The target was 5-formyltetrahydrofolate cyclo-ligase from Micrococcales, possibly a single domain of it.

Target sequence: MSGTVQPYPVPHSGQDVGEAKDALRAAIRAEREKRSPRVRARAGADLAQVVGDLPQVREARCVAAYVSRPTEPDTLPLLEMLAGRGVRVLLPVLGSGLQRDWAWFTTADDLQVRAPGRPPEPGGPTLGAGALVEAEAIVAP

Starting nanobody, numbered sequentially along the chain: QVQLVESGGGLVQAGGSLRLSCAASGSIEDYNHTGWYRQAPGKQRELVAAIFSDGLIIYADSVKGRFTLSRDNAKNTVYLQMNSLKPEDTAVYYCNVNARSQYWGQGTQVTVSS

A model of the two together, with the target as the first chain:
């Protein structure tokens, strides 16, 4: 997993996040190749703790993130932790013309599988590609 | 330990209206959002409408323009006004409060006959 926290749209502090991210990413990548549901769940809990404690994420009131694929550490624990802190979470959805769009995460129960092989998406309304400007931190694969 | 009590469900003919209420029995602070979800037989639970702590309200596309979500902060109560009901709206409706914990009501049945 490469739970990258990027300093976007603010052009700062990527270096400190990058070092922590690189170490975590390497550890998660090694574990990905030996998948079991239990290993994936533990990796997801670890991801939530590490990423959730990063200063850029702890201080954010709006975070853009993603729903992980089955072969990646589970991001759902992180999404639920952020929501429980009162952080608004943007998740990608597929818009018209294969353009990236966004929708608010509410609960895991509302994550809908729209197509085989694609990550689930929130069922609420799409916000437009420009909604990403509201994110004070971005967590990417 | 918070309990959510839904009321206002029932049987109604297509084109009719219902108003759902969800009252919280305890204090909920610093919530992210609160609102309504529904689950029809054989389907996944889905968002109907939610209001975030900053006042942002979102609606599922299938109910936009027909349903109105509102909140009475003094009563710790969230309402869902459902107008122009369709048979497709038939489901168990659940109140949800997402805070440091998630709280769910036990659900109220809404049945819309054709």
């Amino acid at each position: 997993m490469s739970g990258t926290v990027q300093p976007y749209p603010v052009p700062h502090s990527g270096q400190d996040v990058g070092e922590a991210k690189d170490a975590l990413r390497a550890a998660i990548r090694a574990e990905r190749e030996k998948r079991s549901p239990r290993v994936r769940a533990r990796a997801g809990a670890d991801l939530a703790q590490v990423v959730g404690d990063l200063p850029q994420v702890r201080e954010a009131r709006c975070v853009a993130a993603y729903v992980s694929r089955p072969t990646e550490p589970d991001t759902l624990p992180l999404l639920e932790m952020l929501a429980g802190r009162g952080v608004r979470v943007l998740l990608p959805v597929l818009g018209s013309g294969l353009q990236r769009d966004w929708a608010w995460f509410t609960t895991a129960d509302d994550l809908q599988v729209r197509a085989p092989g694609r990550p689930p998406e929130p069922g609420g309304p799409t916000l437009g590609a420009g909604a990403l400007v509201e994110a004070e931190a971005i967590v990417a694969p | 330990q918070v309990q959510l009590v839904e009321s206002g469900g029932g049987l109604v003919q297509a084109g009719g209206s219902l108003r759902l209420s969800c009252a919280a029995s305890g204090s909920i602070e610093d919530y992210n959002h609160t609102g309504w979800y529904r689950q029809a037989p054989g389907k996944q639970r889905e968002l109907v409408a939610a209001i975030f702590s900053d006042g942002l309200i979102i609606y599922a596309d299938s109910v936009k323009g027909r349903f109105t979500l509102s909140r009475d902060n003094a009563k710790n109560t969230v309402y869902l006004q459902m107008n122009s009901l369709k048979p497709e709206d038939t489901a168990v409706y659940y109140c949800n409060v997402n805070a440091r914990s998630q709280y769910w009501g036990q659900g109220t049945q809404v049945t819309v006959s054709s």

All structures and binding effects here are model predictions, and experiments might show something different.

## Variant 1: position 52

The first edit was phenylalanine 52 to aspartate, in the binder's CDR2, where the ring lay against the target's Arg88 and Trp104. Relative to the starting design, which served as the template, predicted affinity was sharply lowered. The variant could not be placed reliably on the target. Aspartate can pair with arginine, but a short, charged side chain probably could not replace the ring's broad contact.

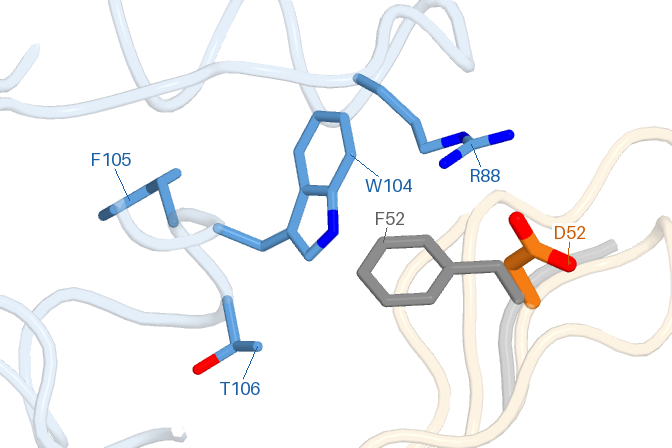
Phenylalanine 52 to aspartate, laid onto the template's pose near target Arg88 and Trp104, with the old side chain gray, the new one orange and target residues blue. These views use one predicted model apiece and draw its polar contacts as dashes; the text follows the consensus of the predictions, so the two can differ.

## Variant 2: position 56

Leucine 56 to isoleucine altered another CDR2 residue resting on the target's Arg88 and Trp104. With this edit, modelled affinity fell. Isoleucine still reached Arg88 but lost Trp104, while the binder's Asn32 traded contact with target Gly86 for a hydrogen bond to the Val87 backbone. The two side chains are similarly greasy, so the likely problem was shape, as isoleucine branches closer to the backbone.

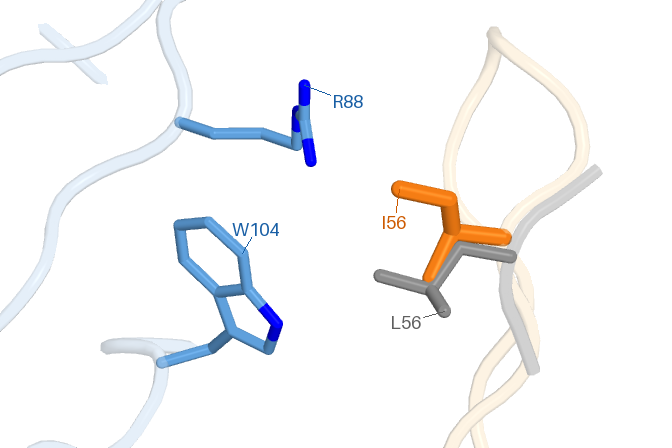
Leucine 56 to isoleucine, with target Arg88 and Trp104.

## Variant 3: position 33

Histidine 33 to tyrosine changed a CDR1 residue that sat against the target's Thr106. The target was predicted to find this variant a far looser partner. No dependable binding geometry emerged, perhaps because the longer tyrosine needed more room than this loop of the target allowed.

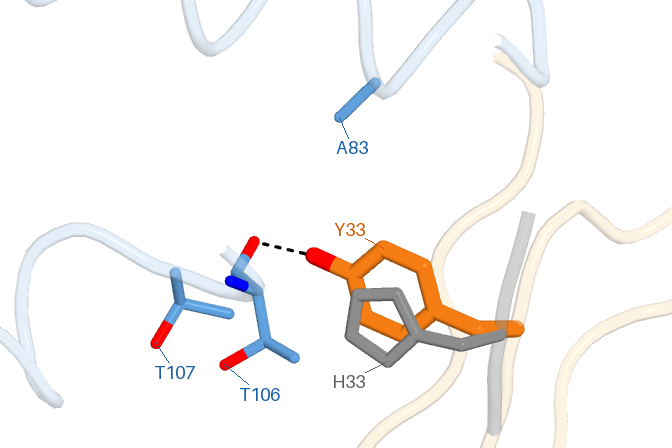
Histidine 33 to tyrosine, with target Ala83, Thr106 and Thr107.

## Variant 4: positions 56 and 59

Two CDR2 edits came together, leucine 56 to glutamate and tyrosine 59 to glycine. The leucine touched the target's Arg88 and Trp104, while the tyrosine only grazed its Pro125. For this pair, computed binding was much lower, and the binder's placement became uncertain. A charge beside the tryptophan may have been costly, or glycine may have loosened the binder's backbone. The two effects could not be separated.

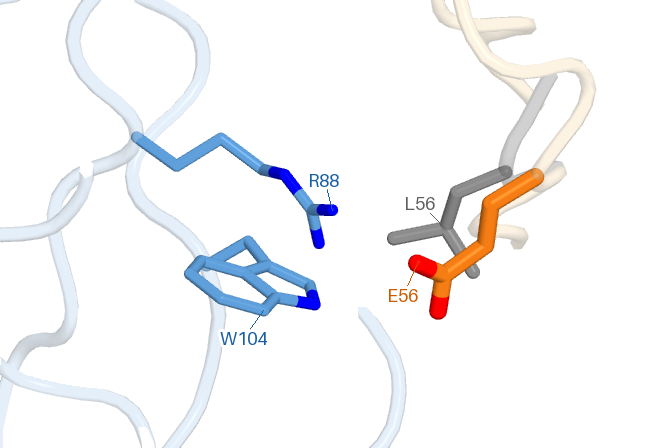
Leucine 56 to glutamate, laid onto the template's pose with target Arg88 and Trp104.

## Variant 5: position 58

Isoleucine 58 to glycine removed a CDR2 side chain that met the target's Trp104 and Pro125. Relative to the template, the edit seemed to strongly disfavor the modelled complex, and no trustworthy arrangement was found. Glycine presumably left those nonpolar rings uncovered and made the backbone more flexible.

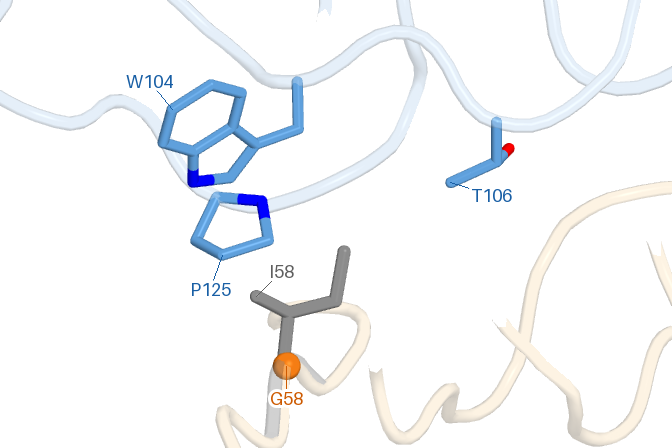
Isoleucine 58 to glycine, laid onto the template's pose with target Trp104, Thr106 and Pro125.

## Variant 6: positions 30 and 57

Next came aspartate 30 to serine in CDR1 and isoleucine 57 to threonine in CDR2. Neither original residue made lasting contact with the target. Predicted affinity was raised, and this variant became the template. The new residues also stayed out of steady contact, so the interface did not explain the gain, and neither edit could be credited alone.

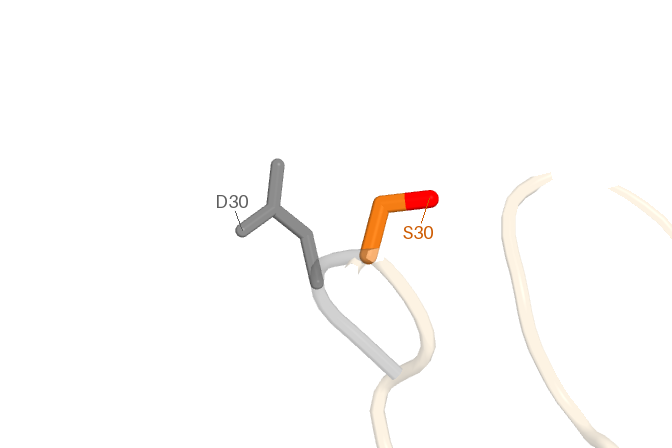
Aspartate 30 to serine, with no target residue close enough to draw.

## Variant 7: position 33

Histidine 33 to asparagine replaced the CDR1 ring lying against the target's Thr106. With the binder carrying this edit, expected affinity rose greatly, and the variant took over as the template. Asparagine kept the contact and added a hydrogen bond to the Thr106 backbone, suggesting that a compact amide suited this loop.

Other contacts shifted too. The binder's Tyr37 met target Asp110, its Gln102 hydrogen-bonded to Thr107, and its own Trp104 to Asp109. Meanwhile, binder Gln44 lost its hydrogen bonds to the Asp109 and Leu111 backbone, and binder Arg45 lost its salt bridge to Asp109. The gain may therefore have reflected a wider resettling.

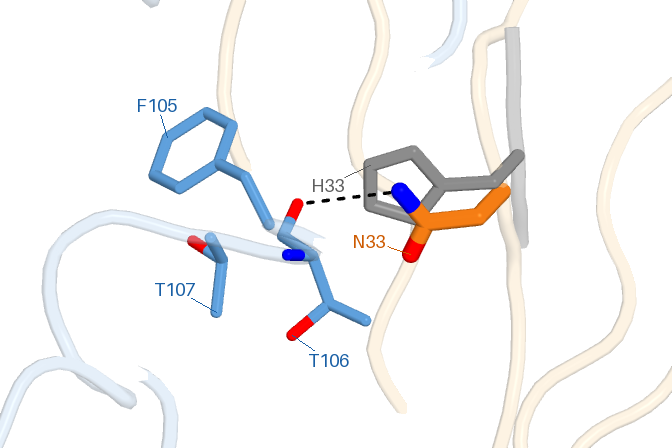
Histidine 33 to asparagine, with target Phe105, Thr106 and Thr107.

## Variant 8: position 56

Leucine 56 to phenylalanine put an aromatic ring where CDR2 touched the target's Arg88 and Trp104. The target was predicted to find this a looser partner. Phenylalanine kept both contacts, but the binder's nearby Ile58 came away from target Pro125. The extra bulk may have disturbed a cluster that leucine already fitted well.

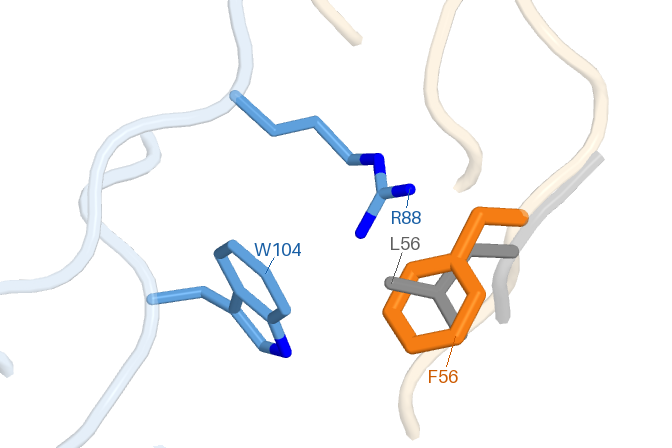
Leucine 56 to phenylalanine, with target Arg88 and Trp104.

## Variant 9: position 102

Glutamine 102 to proline changed a CDR3 residue that hydrogen-bonded to the target's Thr107. For this edit, computed binding was higher, and the variant became the new template. Proline only brushed Thr107 and Asp109. The binder's Tyr37 also lost contact with Thr107, and its Asn98 lost a hydrogen bond to the Thr106 backbone, but its Arg100 now reached target Glu80. Proline restricts the backbone, so it may have held CDR3 in a shape worth more than the lost bonds.

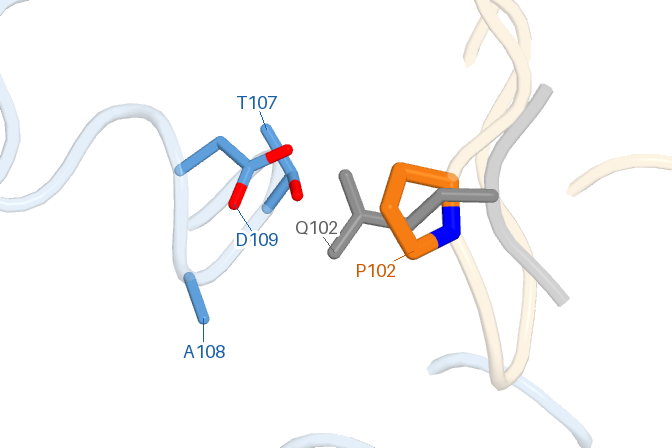
Glutamine 102 to proline, with target Thr107, Ala108 and Asp109.

## Variant 10: positions 54 and 59

Aspartate 54 to serine was paired with tyrosine 59 to methionine, both in CDR2. The aspartate formed a salt bridge with the target's Arg88, and the tyrosine lightly touched its Pro125. Together, the edits seemed to weigh heavily against the predicted complex, leaving no reliable binding position. Losing the charge pair was a plausible cause, though the tyrosine may also have supported the binder's structure.

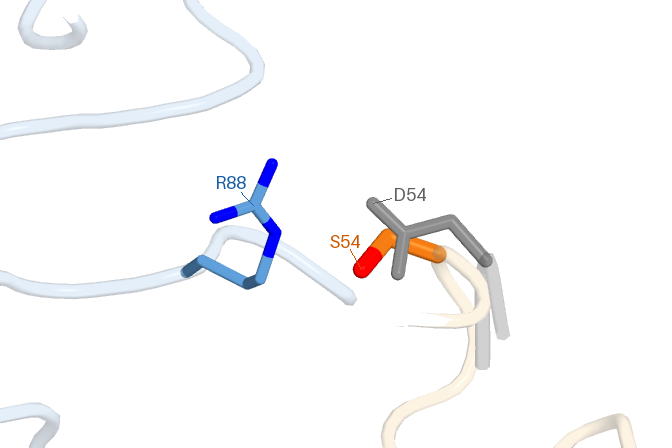
Aspartate 54 to serine, laid onto the template's pose with target Arg88.

## Variant 11: positions 33 and 98

This variant combined asparagine 33 to histidine in CDR1 with asparagine 98 to glycine in CDR3. Asn33 hydrogen-bonded to the backbone of target Thr106, and Asn98 lay against Thr106 and Thr107. Modelled affinity was greatly lowered. Histidine touched Thr106 without the hydrogen bond and glycine hardly reached either threonine, although the binder's Ala99 picked up target Phe105. Variant 7 suggested that restoring histidine accounted for at least part of the loss, while the glycine's share remained unknown.

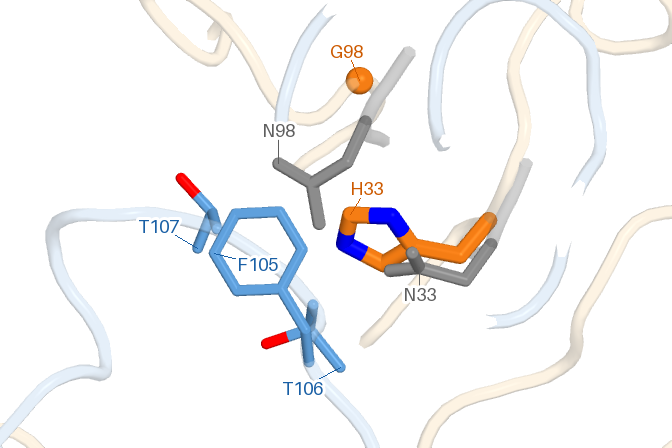
Asparagine 33 to histidine and asparagine 98 to glycine, with target Phe105, Thr106 and Thr107.

## Variant 12: position 98

Asparagine 98 to glutamine lengthened the CDR3 side chain beside the target's Thr106 and Thr107. Predicted affinity held about steady, and the template was kept. Glutamine retained both contacts and hydrogen-bonded to Thr107, which the binder's Tyr37 and Trp104 now touched as well. These additions brought no clear benefit, perhaps because ordering a longer side chain has its own cost.

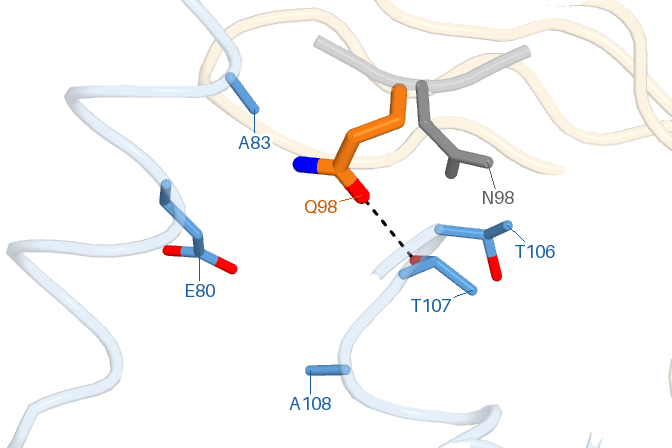
Asparagine 98 to glutamine, with target residues including Thr106 and Thr107.

## Variant 13: positions 32 and 52

Asparagine 32 to lysine in CDR1 came with phenylalanine 52 to arginine in CDR2. The asparagine touched target Ala83 and hydrogen-bonded to the Ala83 and Val87 backbone, while the phenylalanine covered target Arg88 and Trp104. The target was expected to find this a much looser partner, and the complex could not be modelled with confidence. Added positive charge near Arg88, the lost ring or the lost hydrogen bonds could each have contributed.

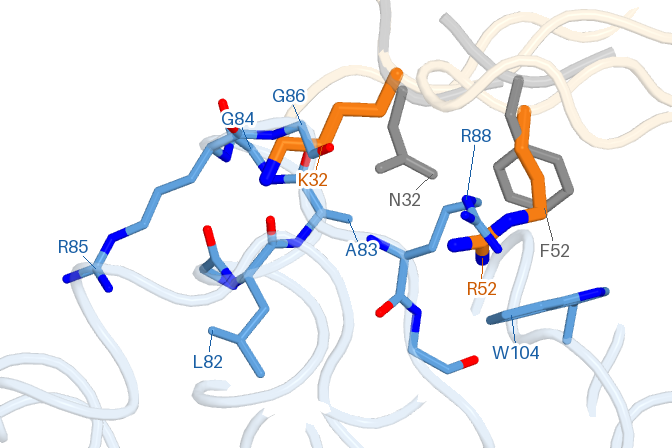
Phenylalanine 52 to arginine and asparagine 32 to lysine, laid onto the template's pose with target residues including Ala83, Arg88 and Trp104.

## Variant 14: position 33

Asparagine 33 to glutamine extended the CDR1 amide that hydrogen-bonded to the target's Thr106 backbone. For this edit, computed binding was lower. The bond survived, but the neighboring binder Asn32 shifted, giving up its Ala83 contact and Val87 hydrogen bond for target Gly84 and Gly86. The binder's Asn98 lost Thr107, while its Tyr37 gained contact with Thr106. The longer side chain apparently made the same bond at the price of displacing its neighbors.

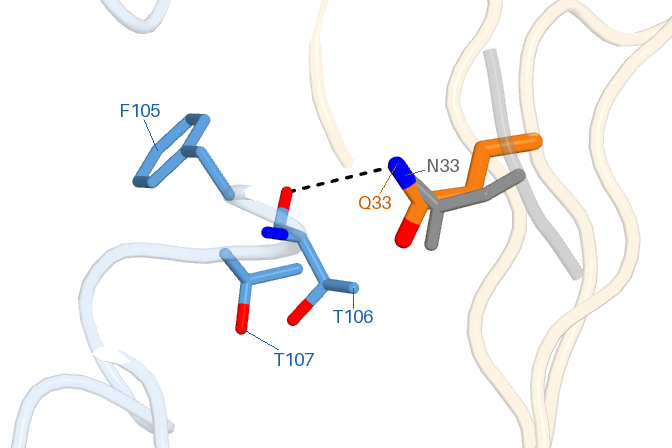
Asparagine 33 to glutamine, with target Phe105, Thr106 and Thr107.

## Variant 15: position 52

Phenylalanine 52 to histidine swapped the CDR2 ring on the target's Arg88 and Trp104 for a smaller, more polar one. Relative to the template, the edit seemed to strongly disfavor the predicted complex, and no convincing placement was found. Aromatic character alone was apparently not enough here, and phenylalanine's size and hydrophobicity probably mattered too.

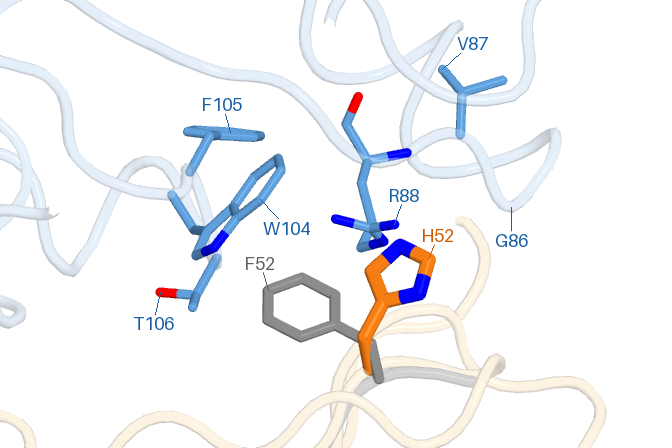
Phenylalanine 52 to histidine, laid onto the template's pose with target residues including Arg88 and Trp104.

## What the target wanted

The best design was variant 9, which carried aspartate 30 to serine, histidine 33 to asparagine, isoleucine 57 to threonine and glutamine 102 to proline. It was predicted to bind far better than the start, with a confidently modelled interface.

Final sequence: QVQLVESGGGLVQAGGSLRLSCAASGSIESYNNTGWYRQAPGKQRELVAAIFSDGLTIYADSVKGRFTLSRDNAKNTVYLQMNSLKPEDTAVYYCNVNARSPYWGQGTQVTVSS

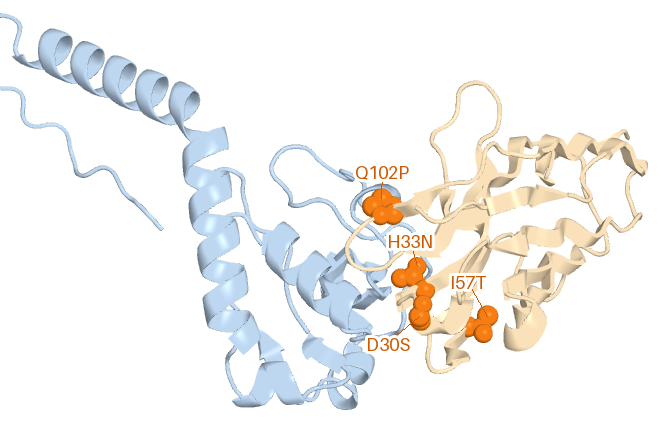
The final complex, with the target pale blue, the binder pale orange and side chains that differ from the start as orange spheres.

The predictions favored a closely fitted nonpolar cluster of binder Phe52, Leu56 and Ile58 over the target's Arg88, Trp104 and Pro125. Beside it, binder Asp54 supplied a negative partner for Arg88, though it was never changed alone.

Along the target's loops, the predictions favored small amides. Binder Asn33 bonded to the Thr106 backbone and Asn32 to that of Ala83 and Val87, while position 98 accepted asparagine or glutamine. Proline was preferred to glutamine at 102. The binder's Tyr37, Arg100 and Trp104, none of them edited, completed the interface at target Thr106, Asp110, Glu80, Met81 and Asp109.

The predictions argued against polar or charged residues at binder position 52, earlier branching or extra bulk at 56, glycine at 58, and anything larger than asparagine at 33. Both variants that replaced Tyr59 also fared poorly, though each carried a second edit.